# A minibinder on the helical face of a NADAR domain

The surface covered by this binder was mostly helical, bordered by loops and a short stretch of strand, with nonpolar side chains lying among acidic and basic ones. It belonged to a NADAR domain-containing protein from an unclassified Caudoviricetes virus. The binder was a helical miniprotein of 81 residues that met the target mainly through its second and third helices.

Target sequence, possibly one domain of the full protein: MEMLALNLRLDKSVVYGFRGRYGFLSNMARLDNPIVLKDPDGNDVKFPTVEHFFQAVKSEDWDDRKYVAAIKTPGEAKKWVYANVATRDDWDDIQIGVMYHGLKWKFSENNPTILEKAKKLKGMTLLEANMWGDHYWGVNHLTGDGENVLGRLIMKRLREIL

Starting binder sequence: MNKEFLKYTIKKFEEALKNIDKFEDYADKVFDLAVYVLIQAGNKEFTEIFKDKFKYGEMNEETFRDYLKKAIKALKKILAQ

Co-folded model of the target and the binder:
């Protein structure tokens, strides 16, 4: 178990965790240009990170979404949504699509700083190894086990644009 | 939900249906538009159509045609409200 994680961390073709010089891969990374949704009146609602966007869409209420968009940090946005939003009934059915929508914006010419760093990762395996137990979106940092859905979506996007 | 966006989405789905033999060229745009519809507001019928065909990458011409026909019908109901 621990040996797999050690081997992945030493593999030069593997990014093991989205931190440090790989922090731009994290959903917490600030975007050069925010993700934009149009509200029912046609006004822009701008999300400074993928995490802000992802958390906001858990609510169908545009007042909640606008409030989340204005929260300073993605961590505070996540906490506020956890405490104040009853997650929409269809979330489990749409969350992968919602994530990929945000990632297509993030890894595009709209975010040239991020895109330039991402070009250097062509052909690499990207693992969202985390210490907080998210084995669906990422992998267990100590074992290397998990679905790594976030890493898989990022790799899918990079294959489309590089 | 913005009616101009719904009309645009329906038009793009119909375009994909007319070009079903090239479905792979249309699939990403069709599913991205479908996701954006669901982001705007929930709709039970549309969600059921979406999740039945969420097996992106396993879609073939026959299943994509079936998806488009069902989705267009559901979107037209939403537009008519």
């Amino acid at each position: 178990m621990e040996m797999l994680a050690l081997n992945l961390r030493l593999d030069k073709s593997v990014v093991y965790g989205f931190r440090g010089r790989y922090g731009f891969l994290s959903n917490m990374a600030r975007l050069d240009n925010p993700i934009v949704l149009k509200d029912p009146d046609g006004n822009d609602v701008k999300f400074p990170t993928v995490e802000h966007f992802f958390q906001a869409v858990k609510s169908e209420d545009w007042d909640d979404r606008k409030y989340v968009a204005a929260i300073k940090t993605p961590g505070e946005a996540k906490k506020w949504v956890y405490a104040n939003v009853a997650t929409r009934d269809d979330w489990d059915d749409i969350q992968i699509g919602v994530m990929y929508h945000g990632l297509k914006w993030k890894f595009s010419e709209n975010n040239p700083t991020i895109l330039e760093k991402a070009k250097k990762l062509k052909g690499m395996t990207l693992l969202e190894a985390n210490m907080w137990g998210d084995h669906y979106w990422g992998v267990n940092h100590l074992t290397g086990d998990g679905e790594n859905v976030l890493g898989r979506l990022i790799m899918k996007r990079l294959r489309e644009i590089l | 939900m913005n009616k101009e966006f719904l009309k645009y989405t329906i038009k793009k789905f119909e375009e994909a249906l007319k070009n079903i033999d090239k479905f792979e060229d249309y699939a990403d745009k069709v599913f991205d538009l479908a996701v954006y519809v669901l982001i705007q507001a929930g709709n039970k019928e549309f969600t059921e159509i979406f999740k039945d065909k969420f097996k992106y990458g396993e879609m073939n011409e026959e299943t994509f045609r079936d998806y488009l026909k069902k989705a267009i019908k559901a979107l037209k109901k939403i537009l008519a409200q």

All structures and binding effects described here came from calculation rather than experiment. At each step, a script made one mutation in the running best, initially the starting binder, and the two designs were compared.

## 1. I39->E

The mutation I39->E underperformed the starting design in silico. In the binder's second helix, I39 had rested against target L37, F53, V57 and H101, while its backbone hydrogen-bonded to R65. The glutamate variant could not be placed on the target with confidence. A carboxylate is costly to strip of water and probably suited this largely nonpolar spot poorly. The starting design remained the running best.

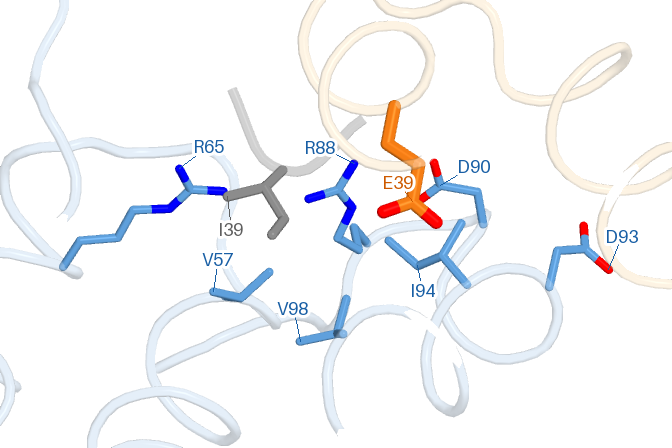
I39->E, with the variant laid onto the earlier pose near target V57, R65, I94 and V98, showing the old side chain in gray, the new in orange and target residues in blue. Here and below, any dashes link polar atoms that lie close in one sampled model; the text counts only contacts that most of the models share.

## 2. Q40->N

With Q40->N, the binder became more likely to bind, by the model, and the mutation was kept. The glutamine, in the second helix, had hydrogen-bonded to the backbone of target K38; the shorter asparagine bonded to target R65 instead. Elsewhere, binder F31 gained contact with target Y100 and H101, and binder D28 gained a backbone hydrogen bond to target K104, while binder I39 left target L37 and H101. The benefit may have come from this wider resettling as much as from the new amide bond.

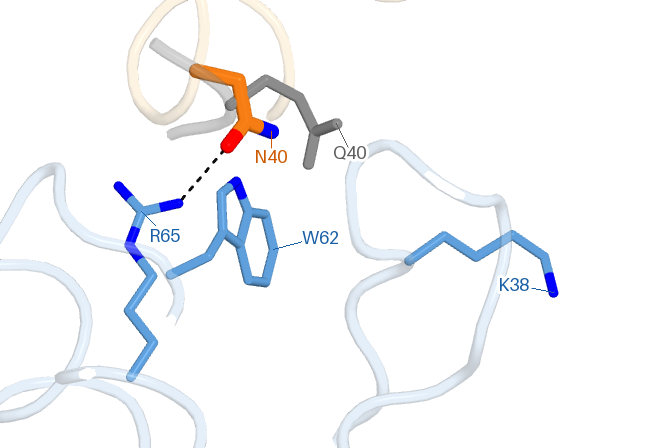
Q40->N beside target K38, W62 and R65.

## 3. F31->Y

The calculation disfavored F31->Y, and it was dropped. From the second helix, the phenyl ring had lain across target G97, Y100, H101 and K104. Tyrosine hydrogen-bonded to the backbone of target D93 and G97, but of the old packing partners it retained only G97. Binder D28 also lost its backbone bond to target K104, and binder I39 lost target V98. Satisfying the added hydroxyl seemed to cost more in fit than it returned.

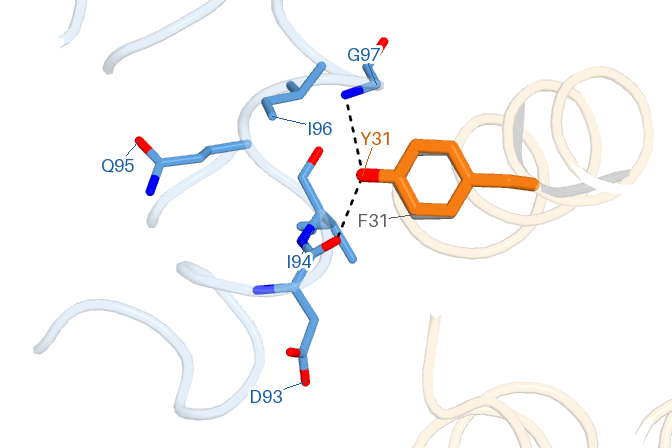
F31->Y, with the old binder laid onto the new pose, near target D93, I94, I96 and G97.

## 4. L38->F

L38->F underperformed the running best by a wide margin in silico and was discarded. The leucine, in the second helix, had pressed against target I94 and made a backbone hydrogen bond to target R88. With phenylalanine, no reliable binding arrangement emerged. Both side chains are hydrophobic, so shape was the likelier problem: a broad, rigid ring may not have fitted where a branched chain did.

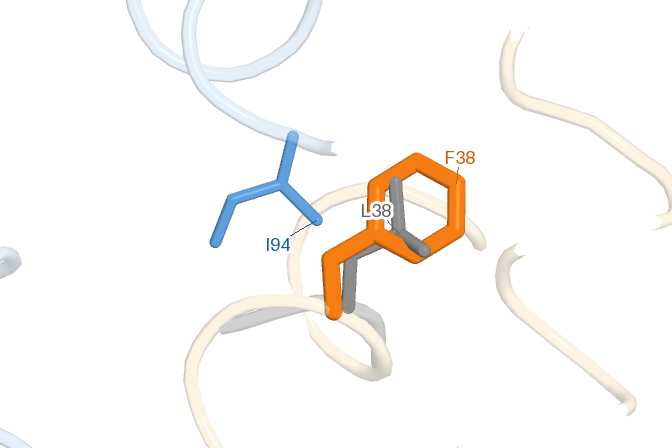
L38->F next to target I94.

## 5. D32->E

The binder carrying D32->E was much less likely to bind, by the model, and was set aside. The aspartate, also in the second helix, had leaned on target H101 and formed a salt bridge with K104. Glutamate only grazed H101 and lacked the bridge. Several other contacts were lost, including that of binder F31 with target G97, although binder Y56 reached target K156. Since the charge was unchanged, the extra methylene probably carried the carboxylate out of position.

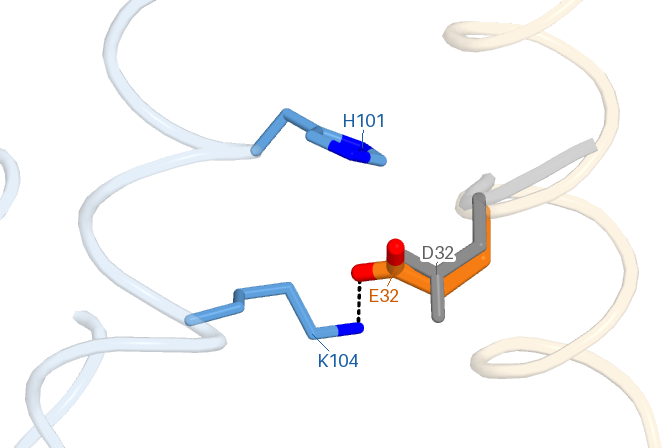
D32->E with target H101 and K104.

## 6. E48->K

E48->K was favored by the calculation and entered the running best. The glutamate, in the binder's third helix, had sat close to target D93, one negative charge beside another. Lysine made no lasting contact with the target. The gain was therefore most plausibly relief from repulsion, perhaps helped by a looser attraction to the acidic surface nearby.

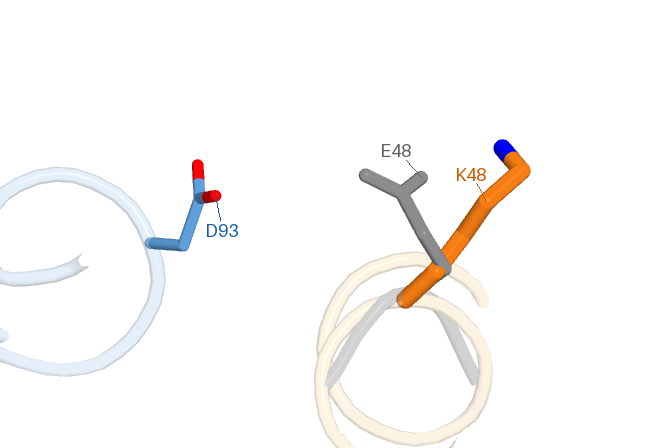
E48->K near target D93.

## 7. V35->Y

The calculation strongly disfavored V35->Y, which was not retained. The valine, in the middle of the second helix's binding face, had nestled against target G97, V98 and H101. The tyrosine variant had no dependable position on the target. Because glycine lacks a side chain, it lets a partner helix approach closely, and a bulky ring here probably held the two helices apart.

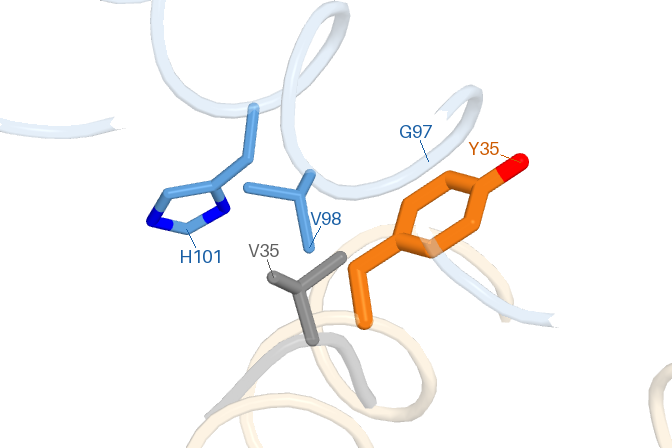
V35->Y facing target G97, V98 and H101.

## 8. F50->L

In silico, F50->L fell far short of the running best and was abandoned. The phenylalanine had reached from the third helix to target G97. With leucine, the model could not settle confidently on a complex. A flat ring can cover the backbone exposed at a glycine, and leucine may have lacked the reach to do so, though weaker support for the binder's own fold was also possible.

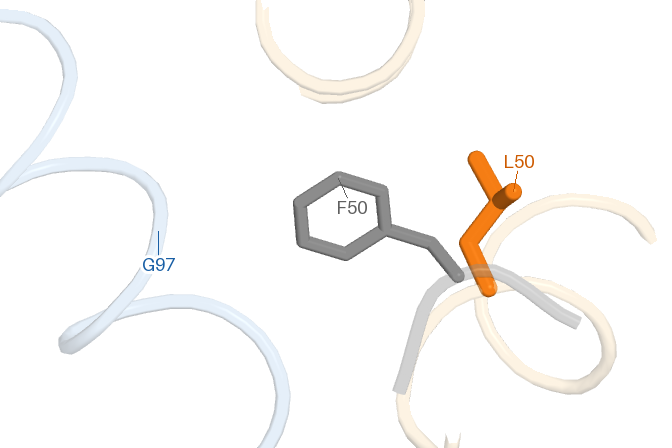
F50->L opposite target G97.

## 9. I39->G

I39->G left the binder far less likely to bind, by the model, and the isoleucine stayed. In the running best, it touched target F53, V57 and V98, and its backbone hydrogen-bonded to R65 and R88. The glycine variant's placement was too uncertain to interpret. Like glutamate, glycine withdrew a hydrophobic group from this patch, and its flexibility may also have loosened the helix presenting the backbone to the arginines.

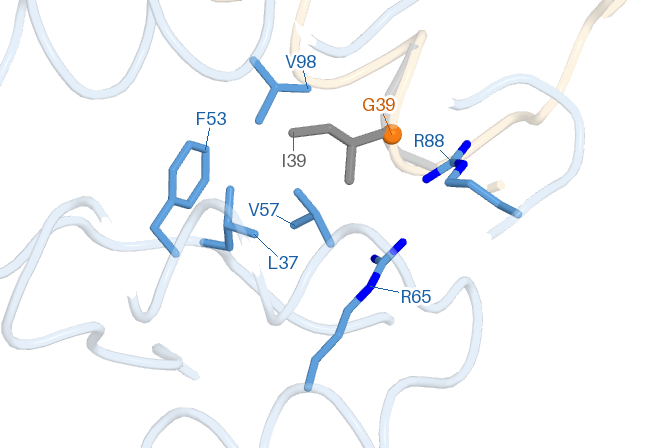
I39->G, with the variant laid onto the earlier pose, among target F53, V57, R65, R88 and V98.

## 10. G42->K

The G42->K variant outperformed the running best in silico and replaced it. In the loop after the second helix, the glycine had only skimmed target E60, R88 and D90. Lysine lay along target E60 and D90 and formed salt bridges with E60 and D89. A long, positively charged side chain was a natural complement to these acidic loops, which likely explained the gain.

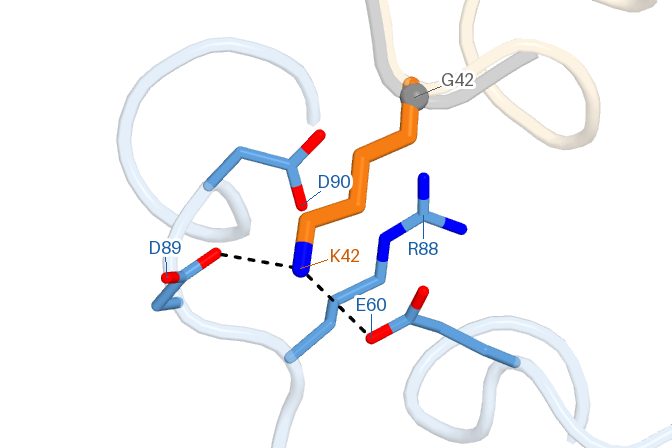
G42->K among target E60, R88, D89 and D90.

## 11. D28->Y

D28->Y was disfavored by the calculation and went no further. The aspartate, early in the second helix, had engaged target K104 through packing, a backbone hydrogen bond and a salt bridge. Tyrosine preserved the packing and the backbone bond but, being neutral, gave up the bridge. Charge pairing apparently mattered more here than added surface.

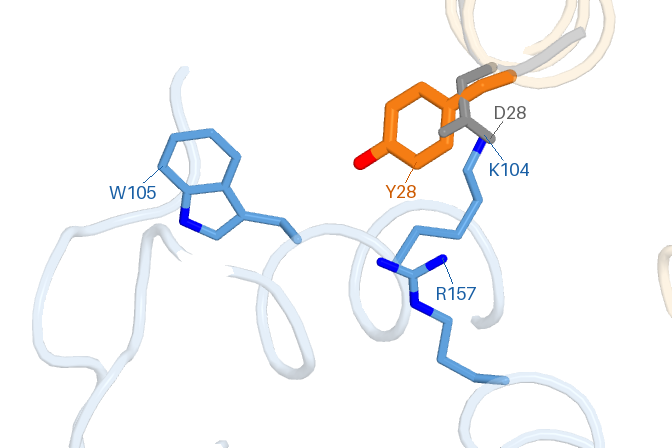
D28->Y near target K104, W105 and R157.

## 12. N2->Q

The calculation was essentially indifferent to N2->Q, so the running best stood. At the binder's amino terminus, the asparagine had just brushed target P40. The longer glutamine rested on that proline and hydrogen-bonded to its backbone. Such contacts, made by an exposed and probably mobile chain end, may have been worth little.

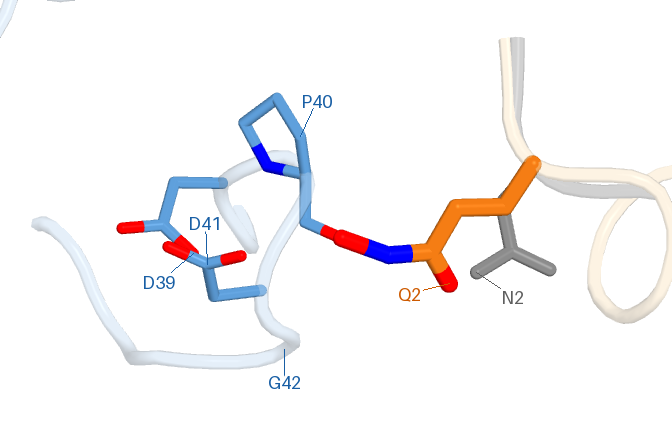
N2->Q beside target D39, P40 and D41.

## 13. F31->H

F31->H made the binder more likely to bind, by the model, and was carried forward. Histidine kept the phenylalanine's packing against target G97, Y100, H101 and K104 and added a hydrogen bond to K104. Binder D28 switched its salt bridge from target K104 to R157, though it also neared the like-charged E160, and binder Y56 gained contact with target Y100. Unlike tyrosine, the compact imidazole seemed able to supply a polar group without sacrificing the ring's fit.

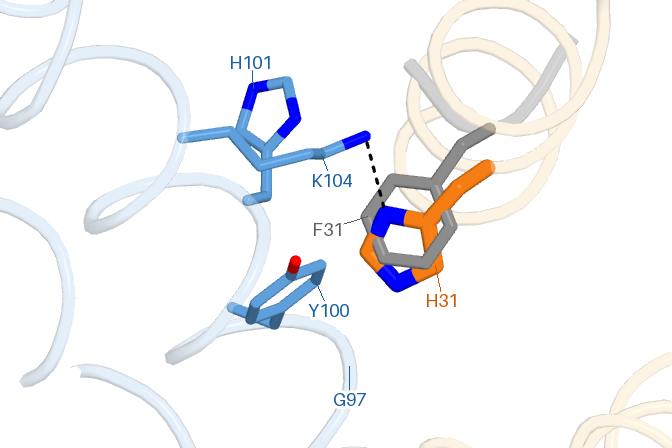
F31->H against target G97, Y100, H101 and K104.

## 14. H31->N

H31->N underperformed heavily in silico, and the histidine was retained. Where the ring had spanned target G97, Y100, H101 and K104, asparagine made only glancing contact with K104. Binder D28 returned from target R157 to K104, and binder V35 lost target V98. Asparagine can mimic some of histidine's hydrogen bonding, but it probably offered too little surface to replace the ring.

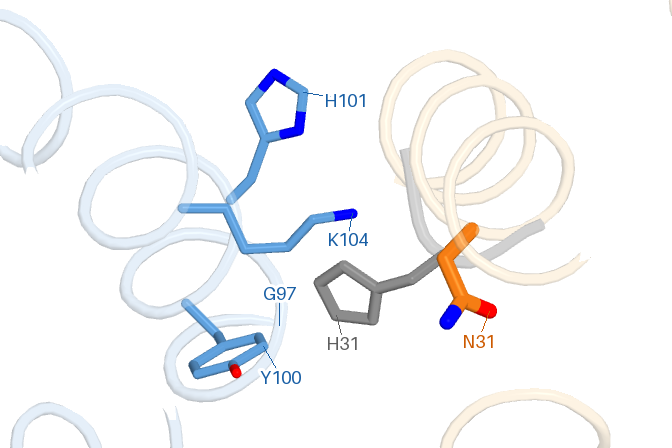
H31->N with target G97, Y100, H101 and K104.

## 15. I39->V

With I39->V, the binder was about as likely to bind as before, by the model, and the mutation was not adopted. Valine gave up the isoleucine's contacts with target F53 and V98 but kept V57 and the backbone hydrogen bonds to R65 and R88. Considered alongside glutamate and glycine, this suggested that the position needed a branched hydrophobic group, with some latitude in size.

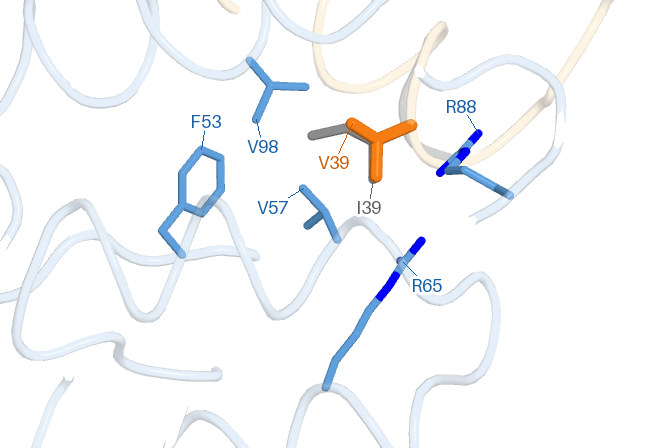
I39->V among target F53, V57, R65, R88 and V98.

## 16. H31->D

H31->D was sharply disfavored by the calculation and was rejected. Aspartate formed a salt bridge with target K104 but lost the histidine's packing along that helix. Binder D28 lost its links to target K104 and R157, and binder V35 slipped off target G97. As with asparagine, the missing ring was the likely cause, and a complementary charge did not compensate.

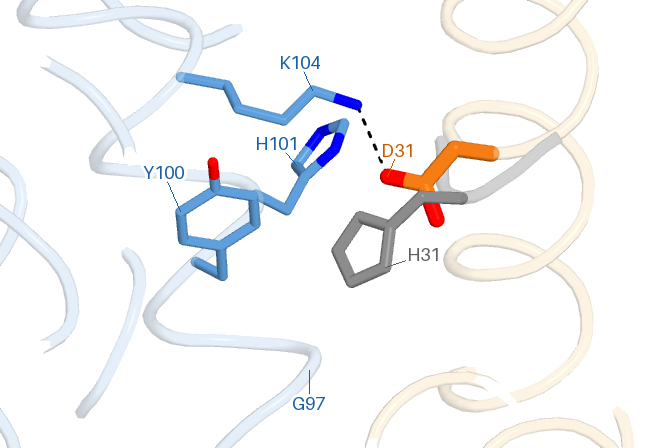
H31->D facing target G97, Y100, H101 and K104.

## 17. D32->H

The model rated D32->H much less likely to bind, leaving the running best unchanged. Histidine preserved the aspartate's hydrogen bond and packing with target H101, but not its salt bridge to K104. Binder H31 lost its hydrogen bond to that lysine as well, although binder D28 paired with it. Both glutamate and histidine had forfeited the bridge from position 32, which pointed to a need for the right charge at the right length.

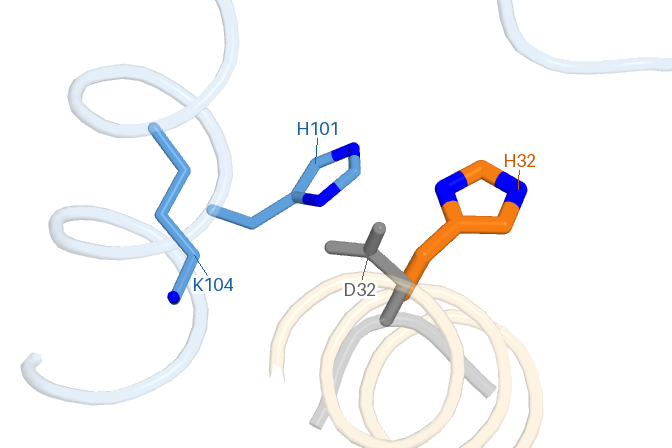
D32->H beside target H101 and K104.

## 18. Y56->H

Y56->H greatly underperformed in silico and was not kept. From a binder loop, the tyrosine had contacted target I96, Y100, L153 and K156, with a backbone hydrogen bond to K156. Histidine held no persistent contact with the target, and binder H31 and V35 both lost target G97. The smaller, more polar ring probably could not span this largely hydrophobic patch, and its loss appeared to unsettle the neighboring interface.

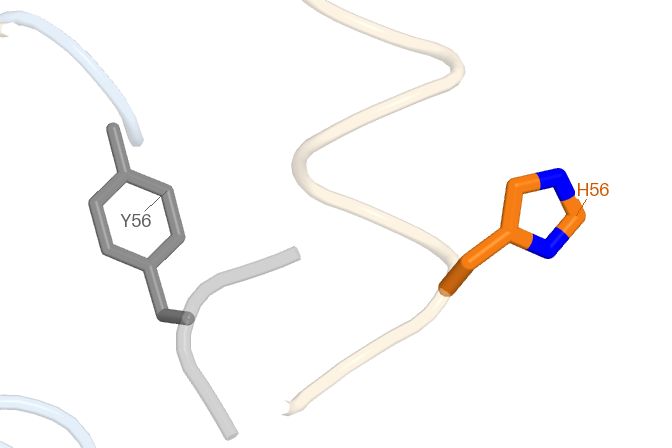
Y56->H, with the old binder laid onto the new pose and no target residue close enough to be drawn.

## What the predictions favored on this surface

The best design overall carried Q40->N, E48->K, G42->K and F31->H. It far outperformed the starting binder in silico, and its interface was predicted with confidence.

Final binder sequence: MNKEFLKYTIKKFEEALKNIDKFEDYADKVHDLAVYVLINAKNKEFTKIFKDKFKYGEMNEETFRDYLKKAIKALKKILAQ

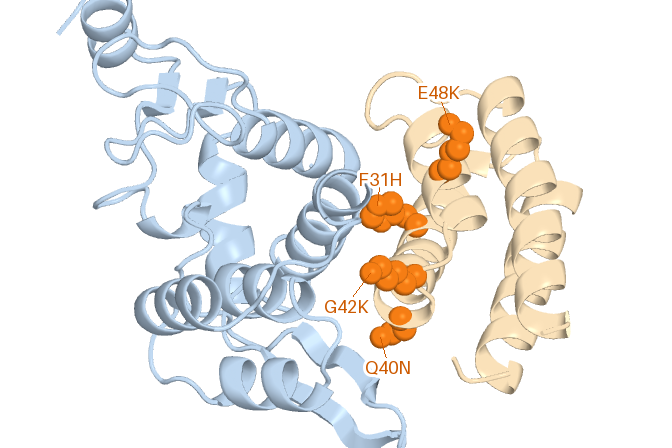
The whole final complex, with the target in pale blue, the binder in pale orange and the side chains that differ from the start as orange spheres.

The predictions favored a closely fitted nonpolar center, supplied mainly by the binder's second helix. They preferred a small valine at binder position 35 over target G97 and V98, leucine at 38 against target I94, and isoleucine or valine at 39 beside target V57. Large aromatic residues were preferred at binder positions 50 and 56, with F50 covering target G97 and Y56 reaching target I96, Y100 and L153. Binder position 31 called for a compact ring, best of all a histidine that could also hydrogen-bond to target K104.

Around this center, the calculation favored matched polar partners. Binder D28 and D32 answered target R157 and K104, and binder N40 met target R65. On the acidic side, binder K42 paired with target E60 and D89, while lysine at 48 removed a negative charge from beside target D93.

The changes to avoid, by the model, were bulky rings at binder positions 35 and 38, glutamate or glycine at 39, smaller side chains at 50 and 56, and either tyrosine or a small ringless residue at 31. Losing the acid at 28 or 32 was also disfavored, as was lengthening it at 32. New hydrogen bonds and salt bridges brought no predicted advantage when they came at the expense of the central packing.